Biochemist: The target is a DUF3806 domain-containing protein from Agromyces, possibly just one domain of it: MPLFGNRSRSALPPLAELVEQEREWIDAHLDLVEGTGTDVADADQVRGLYEHWAGRWKRINPPERSDPRTRINALGVALGEHLVRCTSLEWRITTDEYRPELVVINPRSRTMLSPVQLVEQNWLAEKPGTFITEVVEVERARNPAKGRRGRP

The starting design is a 72-residue minibinder: MSSKLFKELLKRAQQVAANGSKEELEELEAEVEKRKEEARKESGDSGPVPPFVSEDMLDEILAMAEEALENR

Folding the sequences together gives this model.
Amino acid sequence: MPLFGNRSRSALPPLAELVEQEREWIDAHLDLVEGTGTDVADADQVRGLYEHWAGRWKRINPPERSDPRTRINALGVALGEHLVRCTSLEWRITTDEYRPELVVINPRSRTMLSPVQLVEQNWLAEKPGTFITEVVEVERARNPAKGRRGRP
Amino acid sequence: MSSKLFKELLKRAQQVAANGSKEELEELEAEVEKRKEEARKESGDSGPVPPFVSEDMLDEILAMAEEALENR
Repeated sequence: MPLFGNRSRSALPPLAELVEQEREWIDAHLDLVEGTGTDVADADQVRGLYEHWAGRWKRINPPERSDPRTRINALGVALGEHLVRCTSLEWRITTDEYRPELVVINPRSRTMLSPVQLVEQNWLAEKPGTFITEVVEVERARNPAKGRRGRP
Repeated sequence: MSSKLFKELLKRAQQVAANGSKEELEELEAEVEKRKEEARKESGDSGPVPPFVSEDMLDEILAMAEEALENR
């Protein structure tokens, strides 16, 4: 019955479940975020941390700026974990690239987000943290949490 | 080196940030440098190690403690 494989670019790339090492990487970055007093379960707090860190970094003279990569990674992990906790999105890692990337996906709807890349793009573009709360609102509507009955 | 050791260093950095002295920060710096040297000896030329703990993560632990002391 299938006439041919549809290889369109809208198809999800090859993905794998996380192994222990990748989960530990996520956990370490969550520990960093929570070490600042930020509650990952609260999207407004994750946004607040982004605005604190990116705002301070932007105001520091360029020769004195630290490399923001780890903070960008930590914020992306915090955003992705928030999404996993409050939507039907799940962590996966890409496998068809020379450099694997953590993503959150809904395999039924084929939704895929790279939360680290999203934070990086906005950070480097010097955007405010509004994208964080906006993406959470959008994804809660598009990928509602499954099987939640009688959960007040 | 393991996620357990990373968590211990992070906890120590949080303690330095909250109530520590500059001397305690210097002790943490020395321990972090020691762990970076151990990681380099183990990995050889495999270069960037995408595992659960990297030198960048260790540097961030120090940066967090330094920033907190500056704000006190």

What is the site like?

Structural biologist: It is helical. One stretch of the target offers acidic Glu24, Asp27, Asp31 and Glu34 among Ala28, His29, Leu32, Gly35 and Thr36. His52, Arg56, Thr70 and Arg71 complete it. All structures and binding effects here are predictions, not laboratory measurements. The starting design, our first parent, has no reliable pose.

Biochemist: What does lysine 7 to arginine do, in the binder's first helix?

Structural biologist: Without a pose, Lys7 has no assignable contacts. The variant ranks about the same. It still cannot be placed, so exchanging positive side chains here settles nothing.

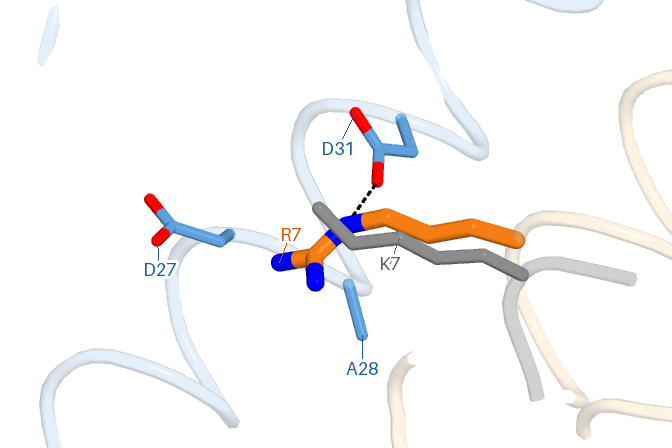
Lysine 7 to arginine near target Asp27, Ala28 and Asp31, with the old side chain gray, the new one orange and target residues blue. These views use one predicted model apiece and draw its polar contacts as dashes; the discussion ignores those that don't recur across predictions.

Biochemist: And phenylalanine 52 to lysine, in the binder's loop?

Structural biologist: Phe52 has no known partners either. The calculation is indifferent, and the pose stays uncertain.

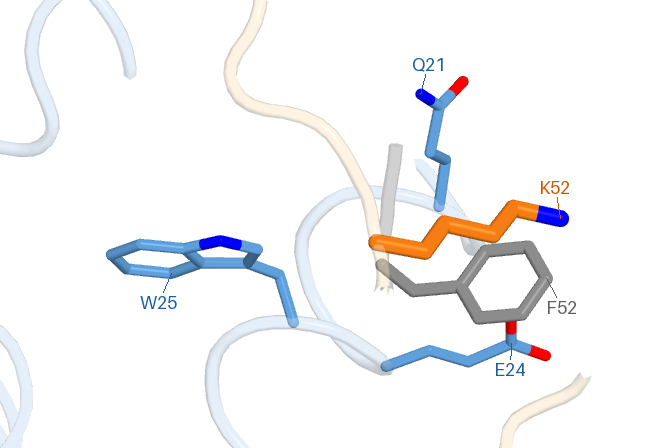
Phenylalanine 52 to lysine, with target Gln21, Glu24 and Trp25.

Biochemist: Asparagine 71 to tyrosine, in the third helix?

Structural biologist: Asn71's contacts are likewise undefined, and the ranking hardly moves. The tyrosine lies against target Arg56 and hydrogen-bonds to it, apparently to little benefit. The parent stays.

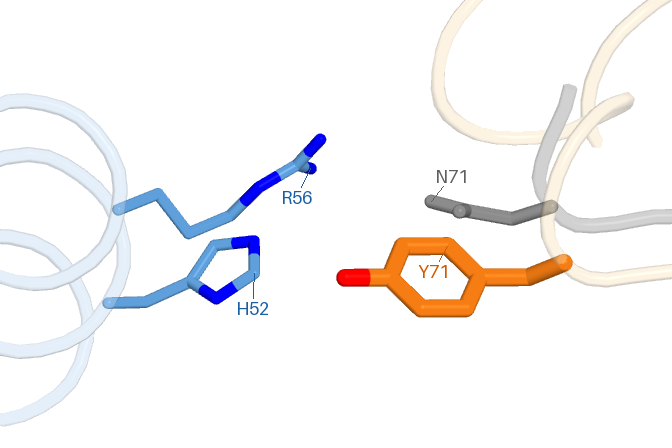
Asparagine 71 to tyrosine, with target His52 and Arg56.

Biochemist: Methionine 57 to glutamate, on that same helix?

Structural biologist: Met57 cannot be placed on the target yet. The edit is expected to hurt. No dependable pose emerges to explain why, though a charge may be unwelcome in place of a greasy side chain.

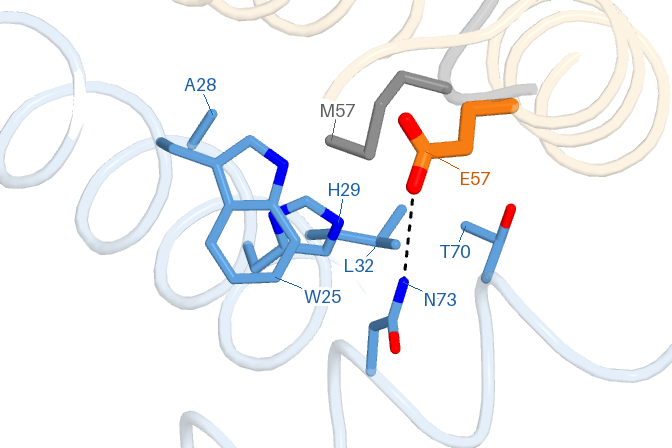
Methionine 57 to glutamate, with target Ala28, His29 and Leu32 among those drawn.

Biochemist: What about phenylalanine 6 to arginine?

Structural biologist: Phe6, in the first helix, has no defined contacts. This variant ranks far better and becomes the parent. There is now a pose, with Arg6 resting on target Ala28 and Asp31 and forming a salt bridge to Asp31. A long, positive side chain probably suits this acidic stretch better than an aromatic ring.

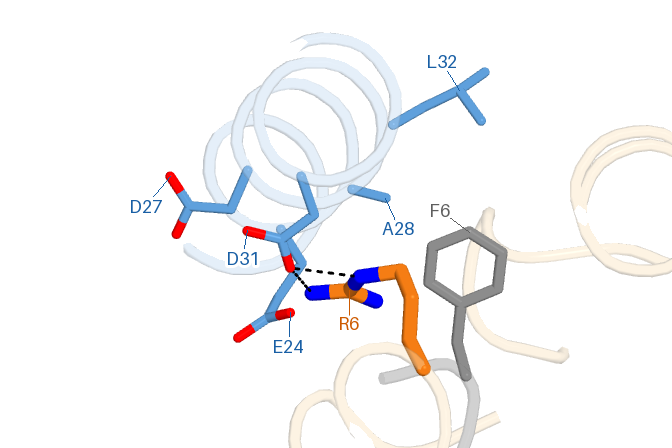
Phenylalanine 6 to arginine, with target Glu24, Asp27, Ala28, Asp31 and Leu32.

Biochemist: Glutamine 14 to asparagine, two turns along?

Structural biologist: Binder Gln14 hydrogen-bonds to the backbone of target Gly35. The calculation disfavors the edit. Asparagine, one carbon shorter, only grazes Gly35, probably lacking the reach for that bond. Binder Glu70 also loses its salt bridge to target Arg56.

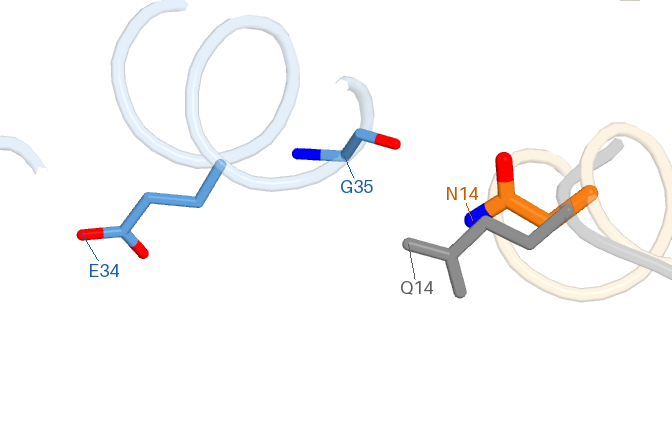
Glutamine 14 to asparagine, with target Glu34 and Gly35.

Biochemist: Phenylalanine 52 to proline?

Structural biologist: In this parent, Phe52 makes no lasting contact with the target. The variant ranks about level, so phenylalanine stays. Proline finds no steady partner either.

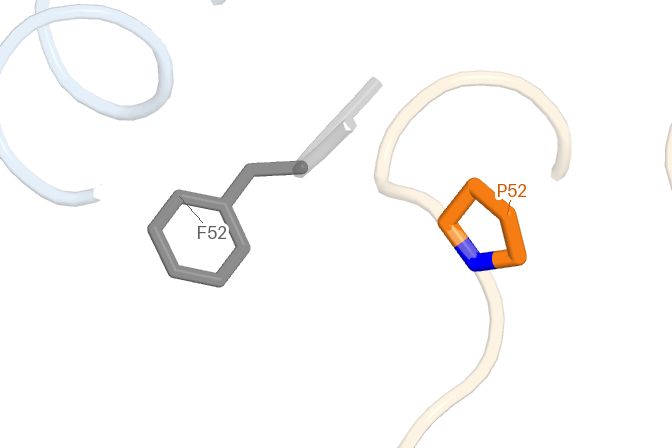
Phenylalanine 52 to proline, with the old binder laid onto the new pose and no target residue close enough to draw.

Biochemist: Glutamate 67 to tyrosine, in the third helix?

Structural biologist: Binder Glu67 leans on target Arg56 and forms salt bridges with it and Arg71. By the model, the variant is less likely to bind. Tyrosine packs against target His52 and Arg56, but the bridges go, as does the one from binder Glu70 to Arg56. Packing seems a poor substitute for charge here.

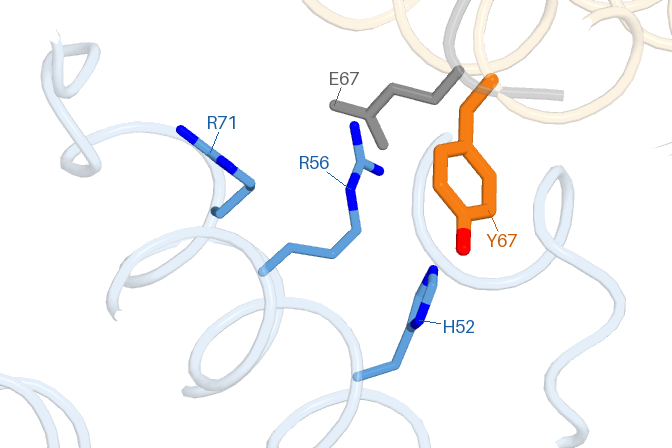
Glutamate 67 to tyrosine, with target His52, Arg56 and Arg71.

Biochemist: Leucine 10 to isoleucine, in the first helix?

Structural biologist: Leu10 sits against target Asp31 and Leu32. The edit is expected to help, and it is carried forward. Isoleucine touches only Asp31, so added contact is not the explanation. Its branch near the backbone may simply fit better.

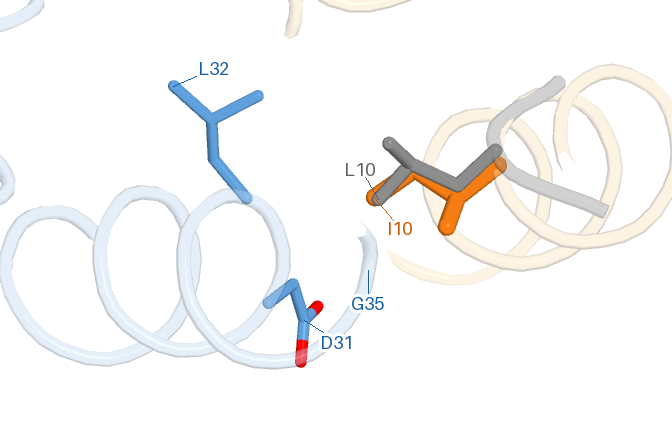
Leucine 10 to isoleucine, with target Asp31, Leu32 and Gly35.

Biochemist: Arginine 6 to lysine?

Structural biologist: Binder Arg6 has its salt bridge to target Asp31 and its packing there and on Ala28. The variant ranks far worse, and the model can no longer place it with confidence. Charge alone seems insufficient; arginine's reach and flat, hydrogen-bonding guanidinium group probably matter.

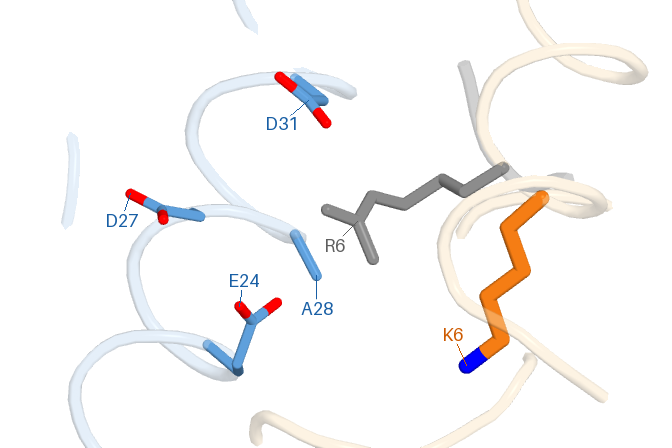
Arginine 6 to lysine, with the variant laid onto the earlier design's pose beside target Glu24, Asp27, Ala28 and Asp31.

Biochemist: Isoleucine 10 to methionine?

Structural biologist: Ile10 rests on target Asp31. The calculation strongly disfavors this edit. Methionine leaves Asp31 for target Leu32 and Gly35. All the residues tried here are hydrophobic, so shape likely decides, with compact isoleucine ahead of leucine and long, flexible methionine fitting poorly.

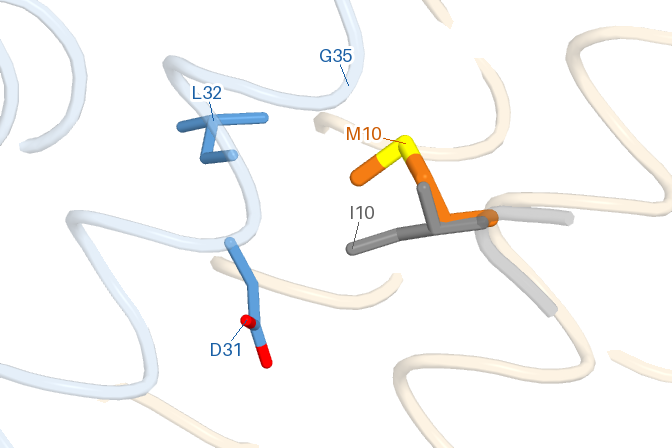
Isoleucine 10 to methionine, with target Asp31, Leu32 and Gly35.

Biochemist: And phenylalanine 52 to proline, on the parent carrying Ile10?

Structural biologist: Phe52 still has no steady hold on the target. This time the variant ranks better and becomes the parent. Proline has no steady contact either, so the interface does not explain the gain. It might stiffen the loop, but the same edit was neutral with Leu10, so any benefit seems to depend on context.

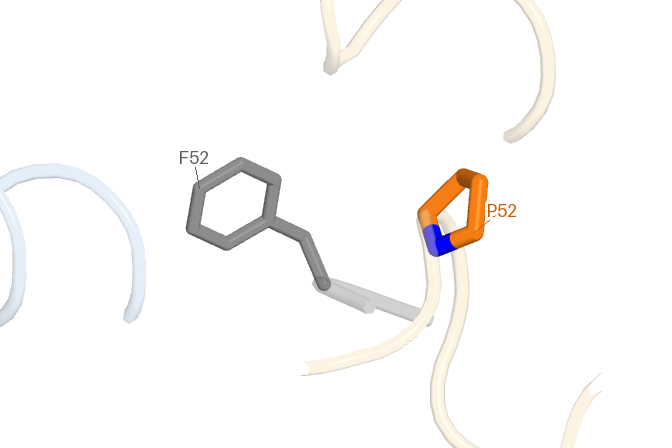
Phenylalanine 52 to proline, with no target residue close enough to draw.

Biochemist: Methionine 64 to glutamate, in the third helix?

Structural biologist: Binder Met64 covers target Gly35. The edit is expected to hurt badly. Glutamate instead meets target Thr36 and Trp53, hydrogen-bonds to Trp53 and forms a salt bridge with Arg56. Elsewhere, binder Arg6 gains a bridge to target Asp27, binder Pro52 touches target Glu24, and binder Glu67 hydrogen-bonds to target His52. But Glu67 loses its bridge to target Arg71, and binder Glu70 its bridge to Arg56. The new charge probably competes for Arg56 and shifts the interface, while giving up the nonpolar cover on Gly35.

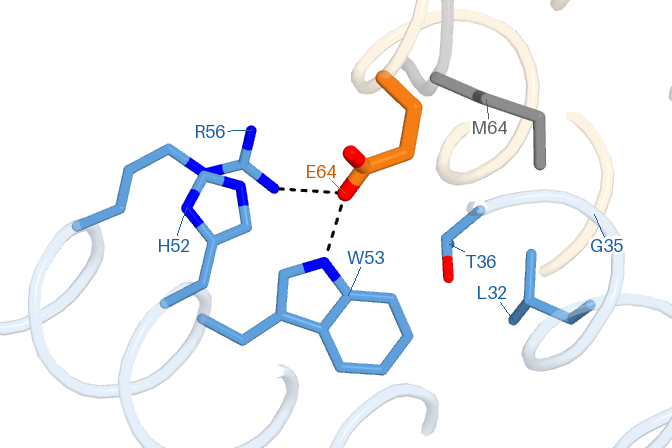
Methionine 64 to glutamate, with target Gly35, Thr36, Trp53 and Arg56 among those drawn.

Biochemist: Serine 3 to arginine, near the binder's N-terminus?

Structural biologist: Ser3 just brushes target Glu24. The ranking is essentially unchanged, and serine stays. Despite the nearby acids, arginine finds no stable partner, perhaps because it lies at the interface's edge.

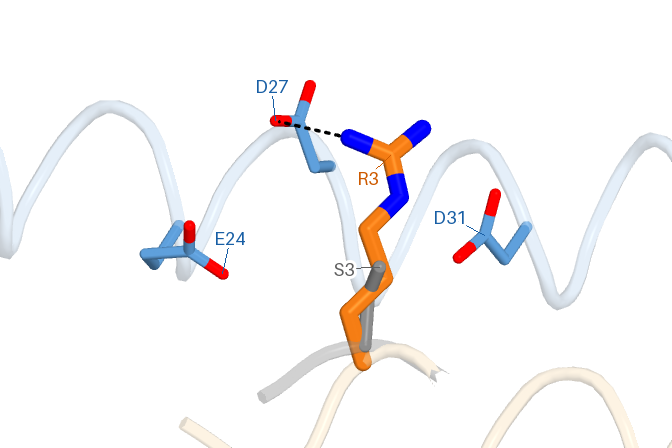
Serine 3 to arginine, with target Glu24, Asp27 and Asp31.

Biochemist: Valine 53 to threonine, in the loop?

Structural biologist: Binder Val53 makes no consistent target contact. The edit is expected neither to help nor to hurt, and is not kept. Threonine, similar in shape, also stays unengaged.

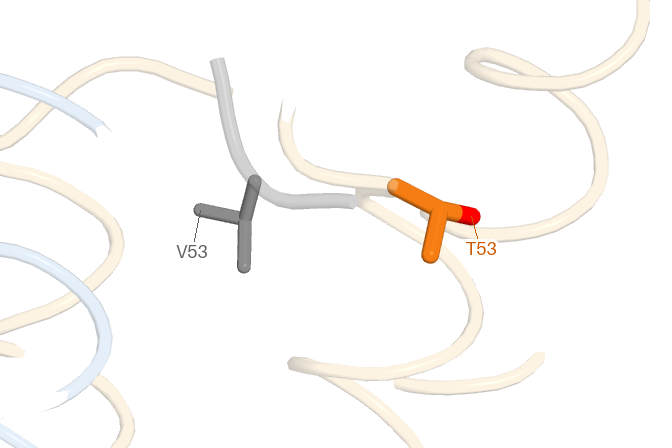
Valine 53 to threonine, with the old binder laid onto the new pose and no target residue close enough to draw.

Biochemist: Glutamate 67 to glutamine?

Structural biologist: Binder Glu67 still bridges target Arg56 and Arg71. This variant ranks worse. Glutamine keeps the packing on Arg56 and hydrogen-bonds to it, but cannot form salt bridges. Since its size is nearly the same, this points, as tyrosine did, to the negative charge.

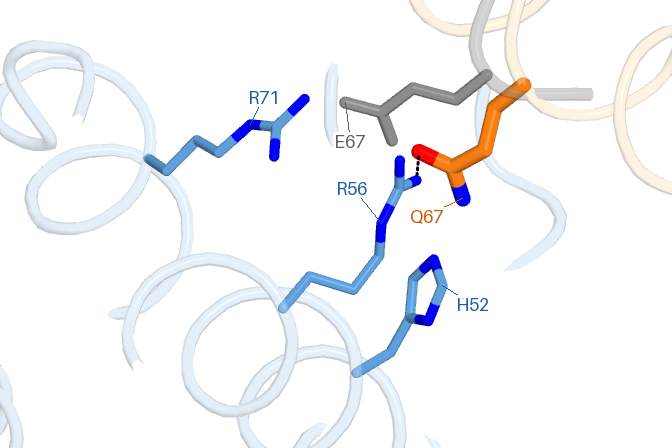
Glutamate 67 to glutamine, with target His52, Arg56 and Arg71.

Biochemist: Which design comes out best overall?

Structural biologist: The one carrying phenylalanine 6 to arginine, leucine 10 to isoleucine and phenylalanine 52 to proline. It ranks far better than the start, with a confidently predicted interface: MSSKLRKELIKRAQQVAANGSKEELEELEAEVEKRKEEARKESGDSGPVPPPVSEDMLDEILAMAEEALENR

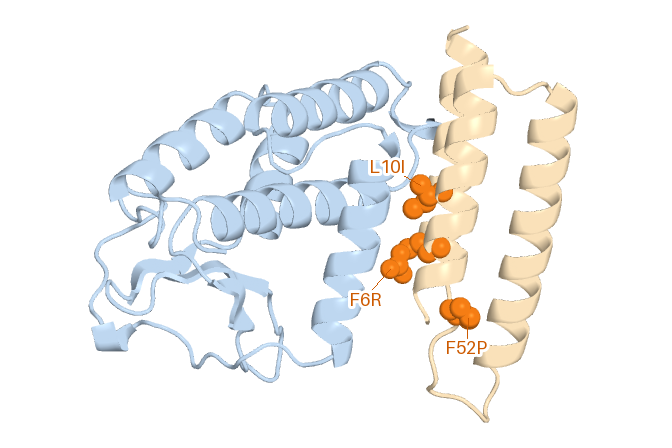
The whole final complex, with the target pale blue, the binder pale orange and side chains that differ from the start as orange spheres.

Biochemist: So what does this target want from a binder?

Structural biologist: The predictions favor complementary charges flanking a nonpolar middle. On the binder's first helix, that means arginine at 6, bridging target Glu24 and Asp31 in the final model, with Lys7 also pairing with Asp31. Position 10 prefers compact isoleucine, and 14 glutamine long enough to reach the target's Gly35 backbone.

On the third helix, Met57 lies on target Ala28, His29 and Leu32, and Met64 on Gly35. Binder Glu67 pairs with target Arg56 and Arg71, supported by binder Glu60 at Arg71 and Glu70 at Arg56, though those last glutamates were never edited. Proline at loop position 52 is favored less certainly.

The predictions argue against lysine or phenylalanine at 6, methionine at 10, shortening 14, glutamate in place of Met57 or Met64, and removing the charge at 67.